Q: The target is very short patch repair endonuclease: MPARLGPPPEPSSAAVSRSMKGNKARNTKPELELRRLLREAGYPGYRLHWKKAPGHPDIAYPGRRVAIFVNGCYWHRCPHCRPPSPKANSQFWERKFELNQERDARKQRELEEAEWTVLVVWECELREEPNRVLAVILGVLGRKR

The starting minibinder has 68 residues: QEEADPKAVLEDFLNMLRYSKVGGPYTEFMLDYLKDSGITPQEAIDYLEEMKEKLEPEKFRDIIALLQ

Computed backbone of the complex, before any changes:
């Protein structure tokens, strides 16, 4: 029987955390690119990881009640690019992905109950077609004054 | 009863790397996954050297540094 794996740990050492932060800060992220595009399109008033909205959306426009999540494709199981499923320890991975998807669905439901419009953007879409993603977002933002 | 195939674990790890940032929220979990699966750091390094062209150069360098 494969060993059971617990939930993903938080970073546990300062040295590891420092290395991770340094590398992350030097990379161009799809989320950073999206934020730049939103500012250039005339919508600079977003909030990041805004705690007053259910689910703490990655990008929020509170006045318009628009919440944007930028999802990593592997861990959130993108339906577009269809990342490979792990071959080893499949029962563990099934449970882990199921928990992530249940969490995502709960966040969206809570926001919609509070009358937020929820947009989910996949990192693969941002990488491959950033202008198309932007056009969709701007269409929603323009309708929600 | 069969244990997890080391090659399958390494292939899964490579795919996680392709879709994840080194230094992101899942990096420590991915390293623990190797350890809990019985893969030594050197075995992972050897595999990644063979698969070097399948990773961005910066990502390859960063993950090798963490395995050492």
């Amino acid at each position: 029987m494969p060993a059971r794996l617990g939930p993903p740990p938080e970073p546990s050492s300062a040295a590891v955390s420092r290395s991770m932060k340094g590398n992350k800060a030097r990379n161009t992220k799809p989320e950073l690119e999206l934020r730049r595009l939103l500012r250039e399109a005339g919508y600079p008033g977003y909030r990041l990881h805004w705690k007053k909205a259910p689910g703490h959306p990655d990008i929020a426009y509170p006045g318009r009640r628009v919440a944007i999540f930028v999802n990593g494709c592997y861990w959130h199981r993108c339906p577009h690019c269809r990342p490979p499923s792990p071959k080893a320890n499949s029962q563990f991975w099934e449970r882990k992905f199921e928990l992530n998807q249940e969490r995502d669905a709960r966040k969206q439901r809570e926001l919609e109950e509070a009358e937020w419009t929820v947009l989910v953007v996949w990192e693969c879409e941002l990488r491959e077609e950033p202008n198309r993603v932007l056009a969709v977002i701007l269409g929603v933002l323009g309708r929600k004054r | 009863q069969e244990e997890a195939d080391p090659k399958a674990v390494l292939e899964d790890f490579l795919n996680m790397l392709r879709y994840s940032k080194v230094g992101g929220p899942y990096t420590e979990f991915m390293l623990d996954y190797l350890k809990d699966s019985g893969i030594t750091p050197q075995e992972a390094i050897d595999y990644l050297e063979e698969m070097k062209e399948k990773l961005e150069p910066e990502k390859f360098r960063d993950i090798i540094a963490l395995l050492q």

Where do they meet?

A: The binder's first two helices cover the target's aromatic Y74, W75, F92 and W93, and reach its loop from P83 to N89. All structures and binding effects here are computed, with no experimental measurement behind them.

Q: What does F29->H + S37->Q do to the binder?

A: The pair is predicted to be advantageous, and this mutant becomes the working design. In helix 2, Q37 hydrogen-bonds to target N89, which serine only grazed. H29 keeps target W75 and W93 but loses F92. The binder also shifts, and neither swap can be credited alone.

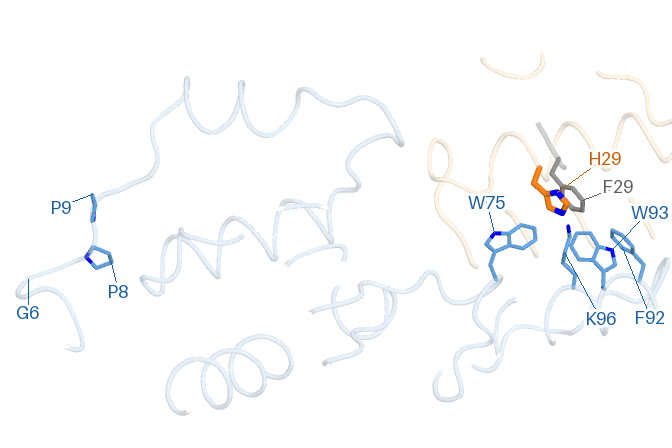
F29->H near target W75, F92 and W93, with the old side chain gray, the new one orange and target residues blue. The close-ups each come from a single predicted structure, whose polar contacts are dashed; only those that persist from model to model count as bonds in the text.

Q: And D12->L?

A: It is predicted to be severely damaging. In helix 1, D12 rests against target P86 and hydrogen-bonds to the backbone of K87 and A88. Leucine's side chain cannot make those bonds, which may be why no reliable binding arrangement emerges.

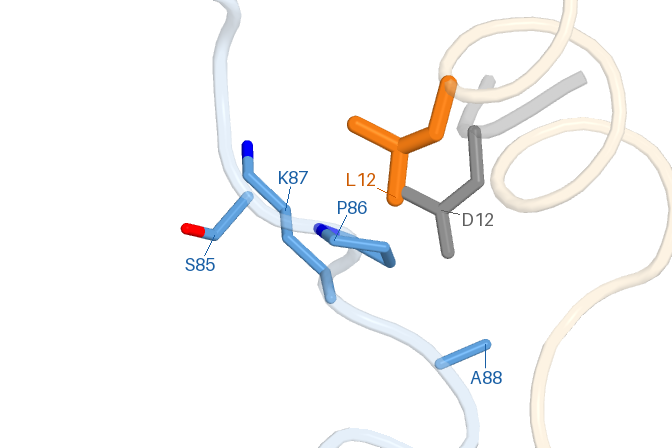
D12->L overlaid on the earlier pose, beside target P86, K87 and A88.

Q: What about K21->S?

A: This is predicted to be strongly advantageous and joins the working design. The loop lysine lay against target T28 and E123, whereas serine hydrogen-bonds to E123. Binder Y19 gains a backbone bond with target C73, and binder Y33 packs against target N89. The smaller residue probably lets the binder settle better.

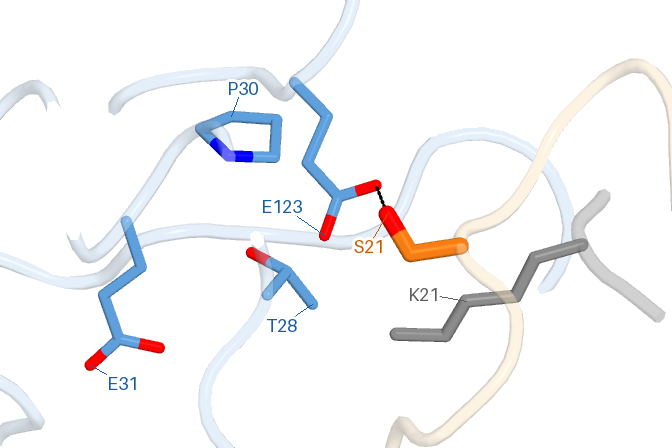
K21->S among target T28, P30 and E123.

Q: How does S20->M + L66->K fare?

A: The prediction is heavy damage. Loop residue 20 trades its hydrogen bond to target W75 for packing, binder M16 loses W75, and binder Y19 loses its backbone bonds to target C73 and Y74. Crowding is plausible, but the helix 4 swap at 66, which has no stable target contact, could also disturb the fold.

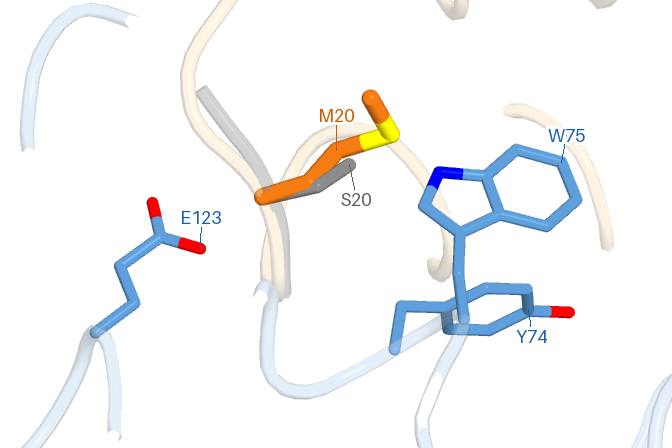
S20->M near target Y74, W75 and E123, with the old binder overlaid on the new pose.

Q: And E28->Y + K35->L?

A: That mutant is predicted to be damaging. Neither helix 2 position touches the target consistently, before or after. Binder Y26 gains target K96 and binder Y19 loses its bond to target C73, but the contacts offer no clear explanation.

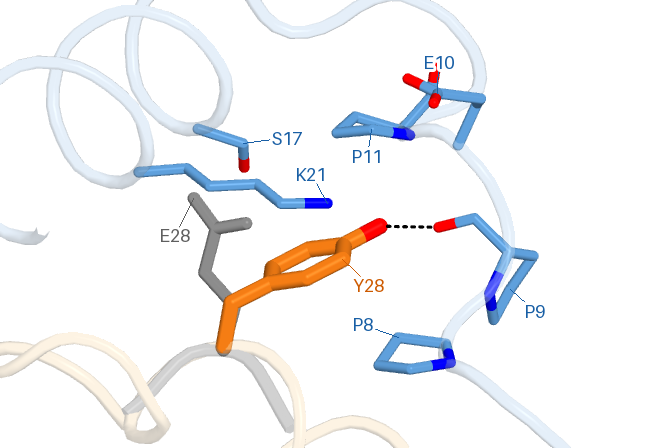
E28->Y near target P9, P11 and S17, with the old binder overlaid on the new pose.

Q: What happens with M16->V?

A: It comes out as damaging in the predictions. From helix 1, methionine spans target Y74, W75 and W93, while valine reaches only the first two. Binder M30 picks up W93, apparently without making up for the lost reach.

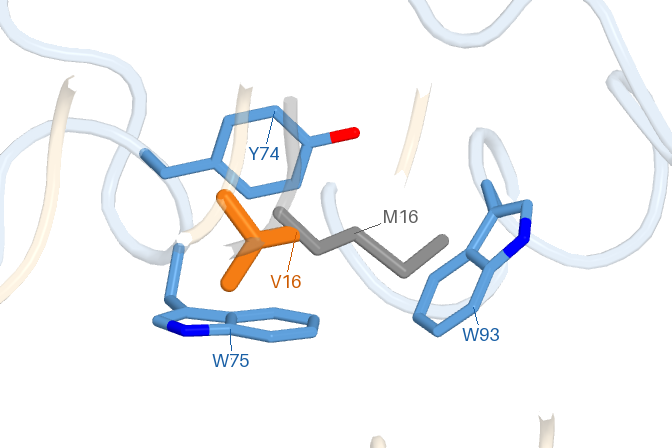
M16->V facing target Y74, W75 and W93.

Q: And D12->E?

A: The swap is predicted to be very damaging. Glutamate keeps target P86 and hydrogen-bonds to Y74, but gives up the backbone bonds to K87 and A88. Bonds elsewhere to target C73, N89 and N100 also go. Since the charge is unchanged, aspartate's shorter length seems to be what fits this target loop.

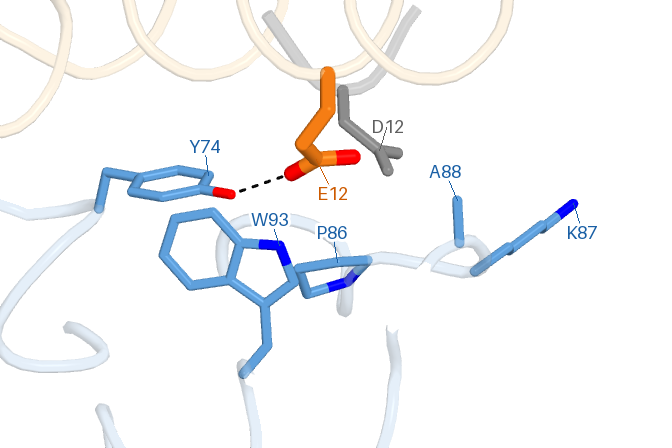
D12->E beside target Y74, P86, K87 and A88.

Q: What about Y33->M?

A: A damaging effect is predicted. This helix 2 tyrosine both packs against and hydrogen-bonds to target N89 and W93. Methionine merely brushes W93, and binder Q37 loses its N89 bond too. A ring with a hydroxyl appears suited to this partly aromatic, partly polar spot.

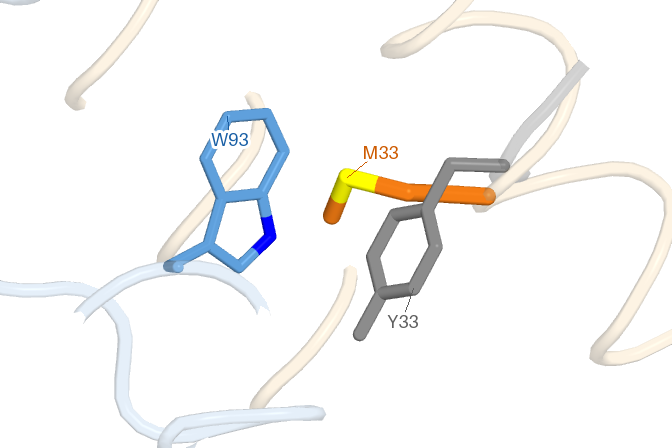
Y33->M beside target W93, with the old binder overlaid on the new pose.

Q: And Y26->M?

A: It is predicted to be tolerated, with little change, so the working design keeps tyrosine. At this helix 2 position, methionine still lies against target W75 but loses the hydrogen bond to N100, suggesting that bond is dispensable.

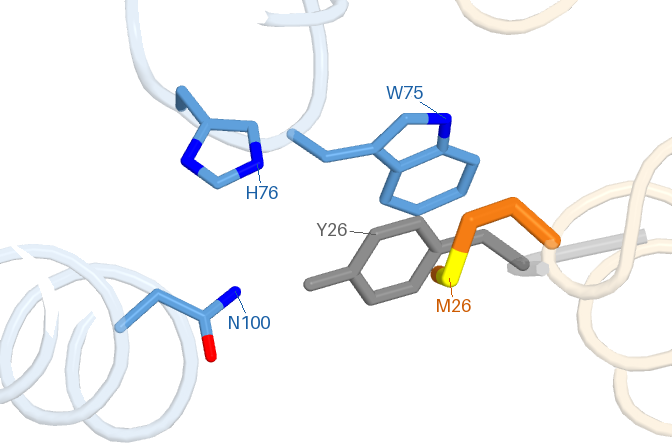
Y26->M near target W75, H76 and N100.

Q: How does V9->E do?

A: This helix 1 swap is predicted to be damaging. Glutamate packs against target A88, which valine scarcely reached, but the binder moves. Binder S21 loses its bond to target E123, and binder Y26 switches its bond from target N100 to H76. The rearrangement may cost more than the added contact supplies.

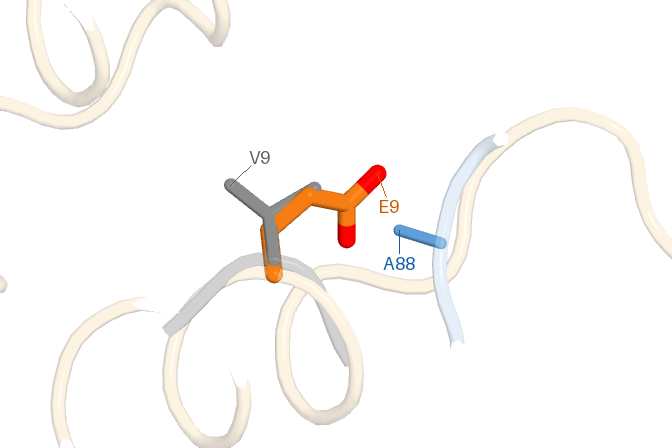
V9->E beside target A88.

Q: And S20->Y?

A: Severe damage is predicted. Serine hydrogen-bonds to target W75, and with tyrosine the binder cannot be placed with confidence. Together with the methionine mutant, this suggests little room at position 20.

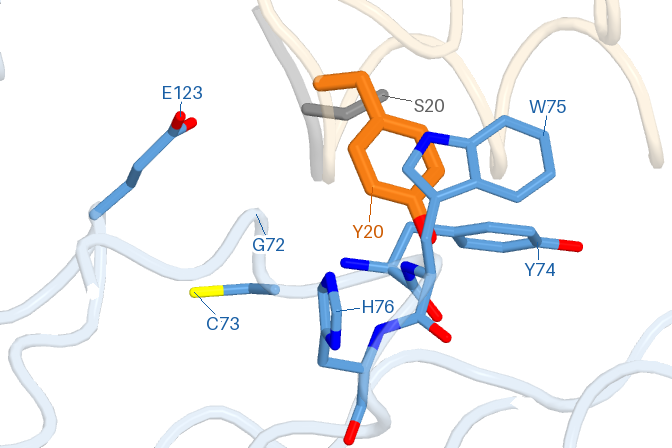
S20->Y overlaid on the earlier pose, near target C73, Y74 and W75.

Q: What does Q37->L do?

A: It is predicted to be highly damaging. Leucine only skims target A88 and N89, and the N89 hydrogen bonds from both binder Q37 and Y33 disappear, though Y33 gains one to the A88 backbone. Target N89 seems to need a polar partner.

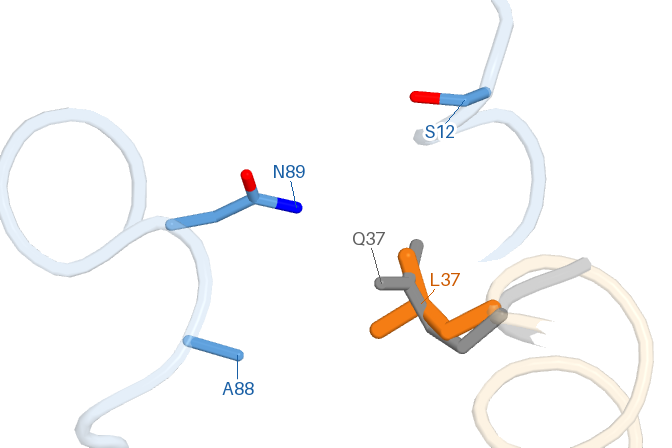
Q37->L near target A88 and N89, with the old binder overlaid on the new pose.

Q: And A4->L + Y19->K?

A: Together they are predicted to be very damaging, leaving no dependable model of the complex. Loop residue A4 hardly met the target. Y19, in helix 1, packed against target Y74, C81, P83 and P84 and made backbone bonds with C73 and Y74. Losing that ring is the likelier cause, though no mutant separates the swaps.

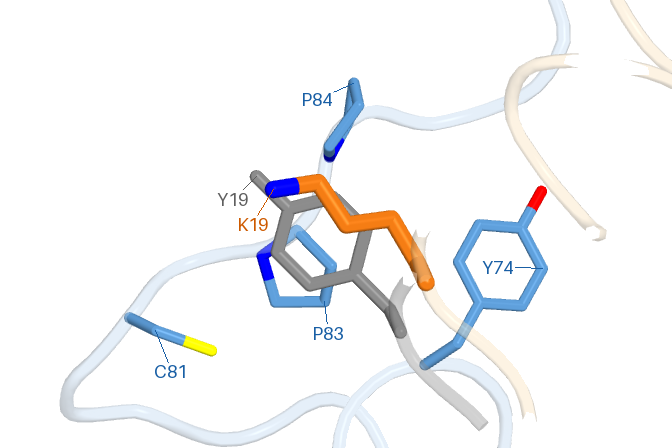
Y19->K beside target Y74, C81, P83 and P84.

Q: What about E28->P + L66->R?

A: The combination is predicted to be damaging. Neither position holds a lasting target contact before or after, yet the binder shifts and loses bonds to target C73 and N100. Proline could distort helix 2, or arginine unsettle helix 4, but the contacts cannot say which.

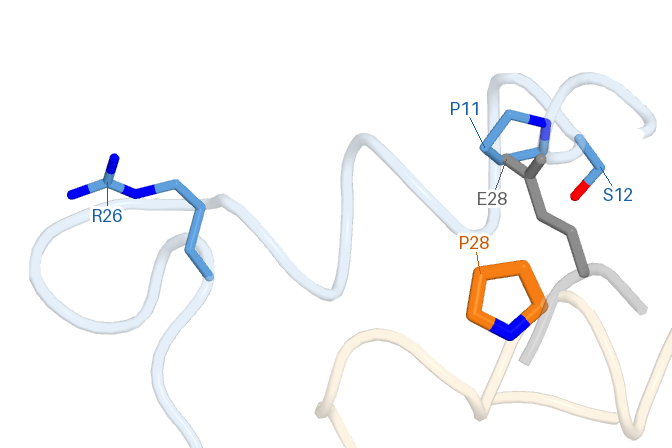
E28->P near target P11, S12 and R26.

Q: And E56->H?

A: The swap is predicted to be tolerated, roughly neutral, and is not carried forward. The loop glutamate only grazes target R127, and histidine finds no regular partner, so there seems little to lose.

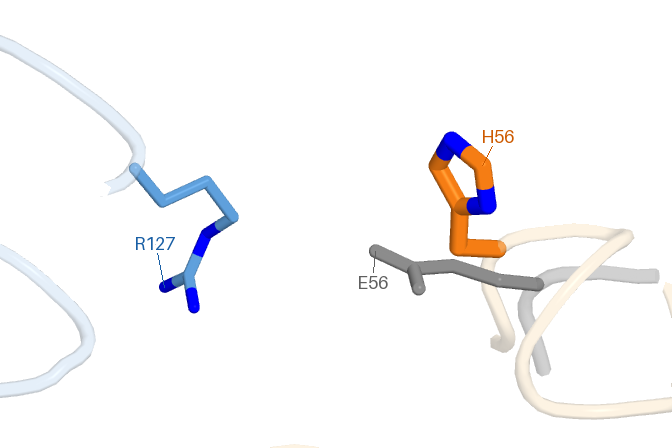
E56->H near target R127.

Q: How does Y26->K fare?

A: Lysine is predicted to be tolerated, about level with the working design, which stays as it is. Like methionine, it keeps target W75 and drops the N100 bond. Both mutants also lose the bond from binder Y19 to target C73, so that loss alone probably does not explain damage elsewhere.

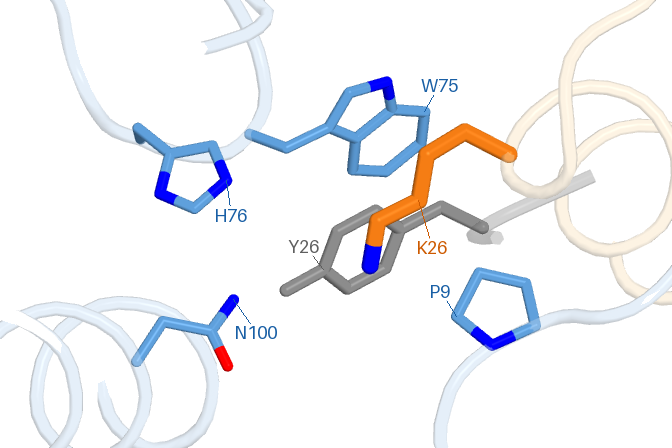
Y26->K near target W75, H76 and N100.

Q: And H29->F?

A: Restoring phenylalanine is predicted to be advantageous, and it is kept. Histidine in the working design touches target W93 and K96, and phenylalanine adds W75 and F92, plausibly because a nonpolar ring suits this aromatic patch. Binder S20 moves its bond from target W75 to the C73 backbone. This suggests S37->Q supplied the first mutant's gain.

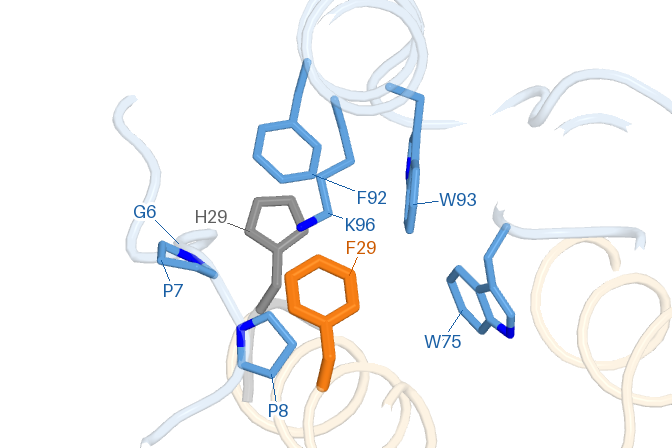
H29->F among target W75, F92, W93 and K96.

Q: Which design ranks best overall?

A: The one carrying K21->S + S37->Q, predicted to be far better than the start, with a confidently modelled interface: QEEADPKAVLEDFLNMLRYSSVGGPYTEFMLDYLKDQGITPQEAIDYLEEMKEKLEPEKFRDIIALLQ

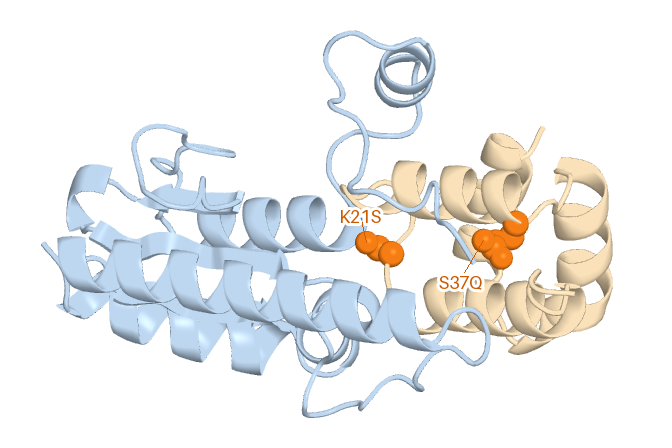
The final complex, with the target pale blue, the binder pale orange and side chains differing from the start as orange spheres.

Q: What does this target want from a binder?

A: The predictions favor a hydrophobic center, with binder M16 and F29 on the target's aromatic patch, Y19 against its P83 and P84, and Y33 bridging its W93 and N89. Around that, they favor polar side chains of particular lengths: aspartate at 12 for the target's K87 and A88 backbone, serine at 20 near its C73, serine at 21 for its E123, and glutamine at 37 for its N89. Modelled salt bridges join binder E11 to target K87, and binder E58 and D62 to target K29, though no mutant tests them.

Binder positions 26 and 56 accept the swaps tried. The predictions disfavor bulk at 20, a shorter side chain at 16, glutamate at 9 or 12, and nonpolar replacements at 12, 33 or 37.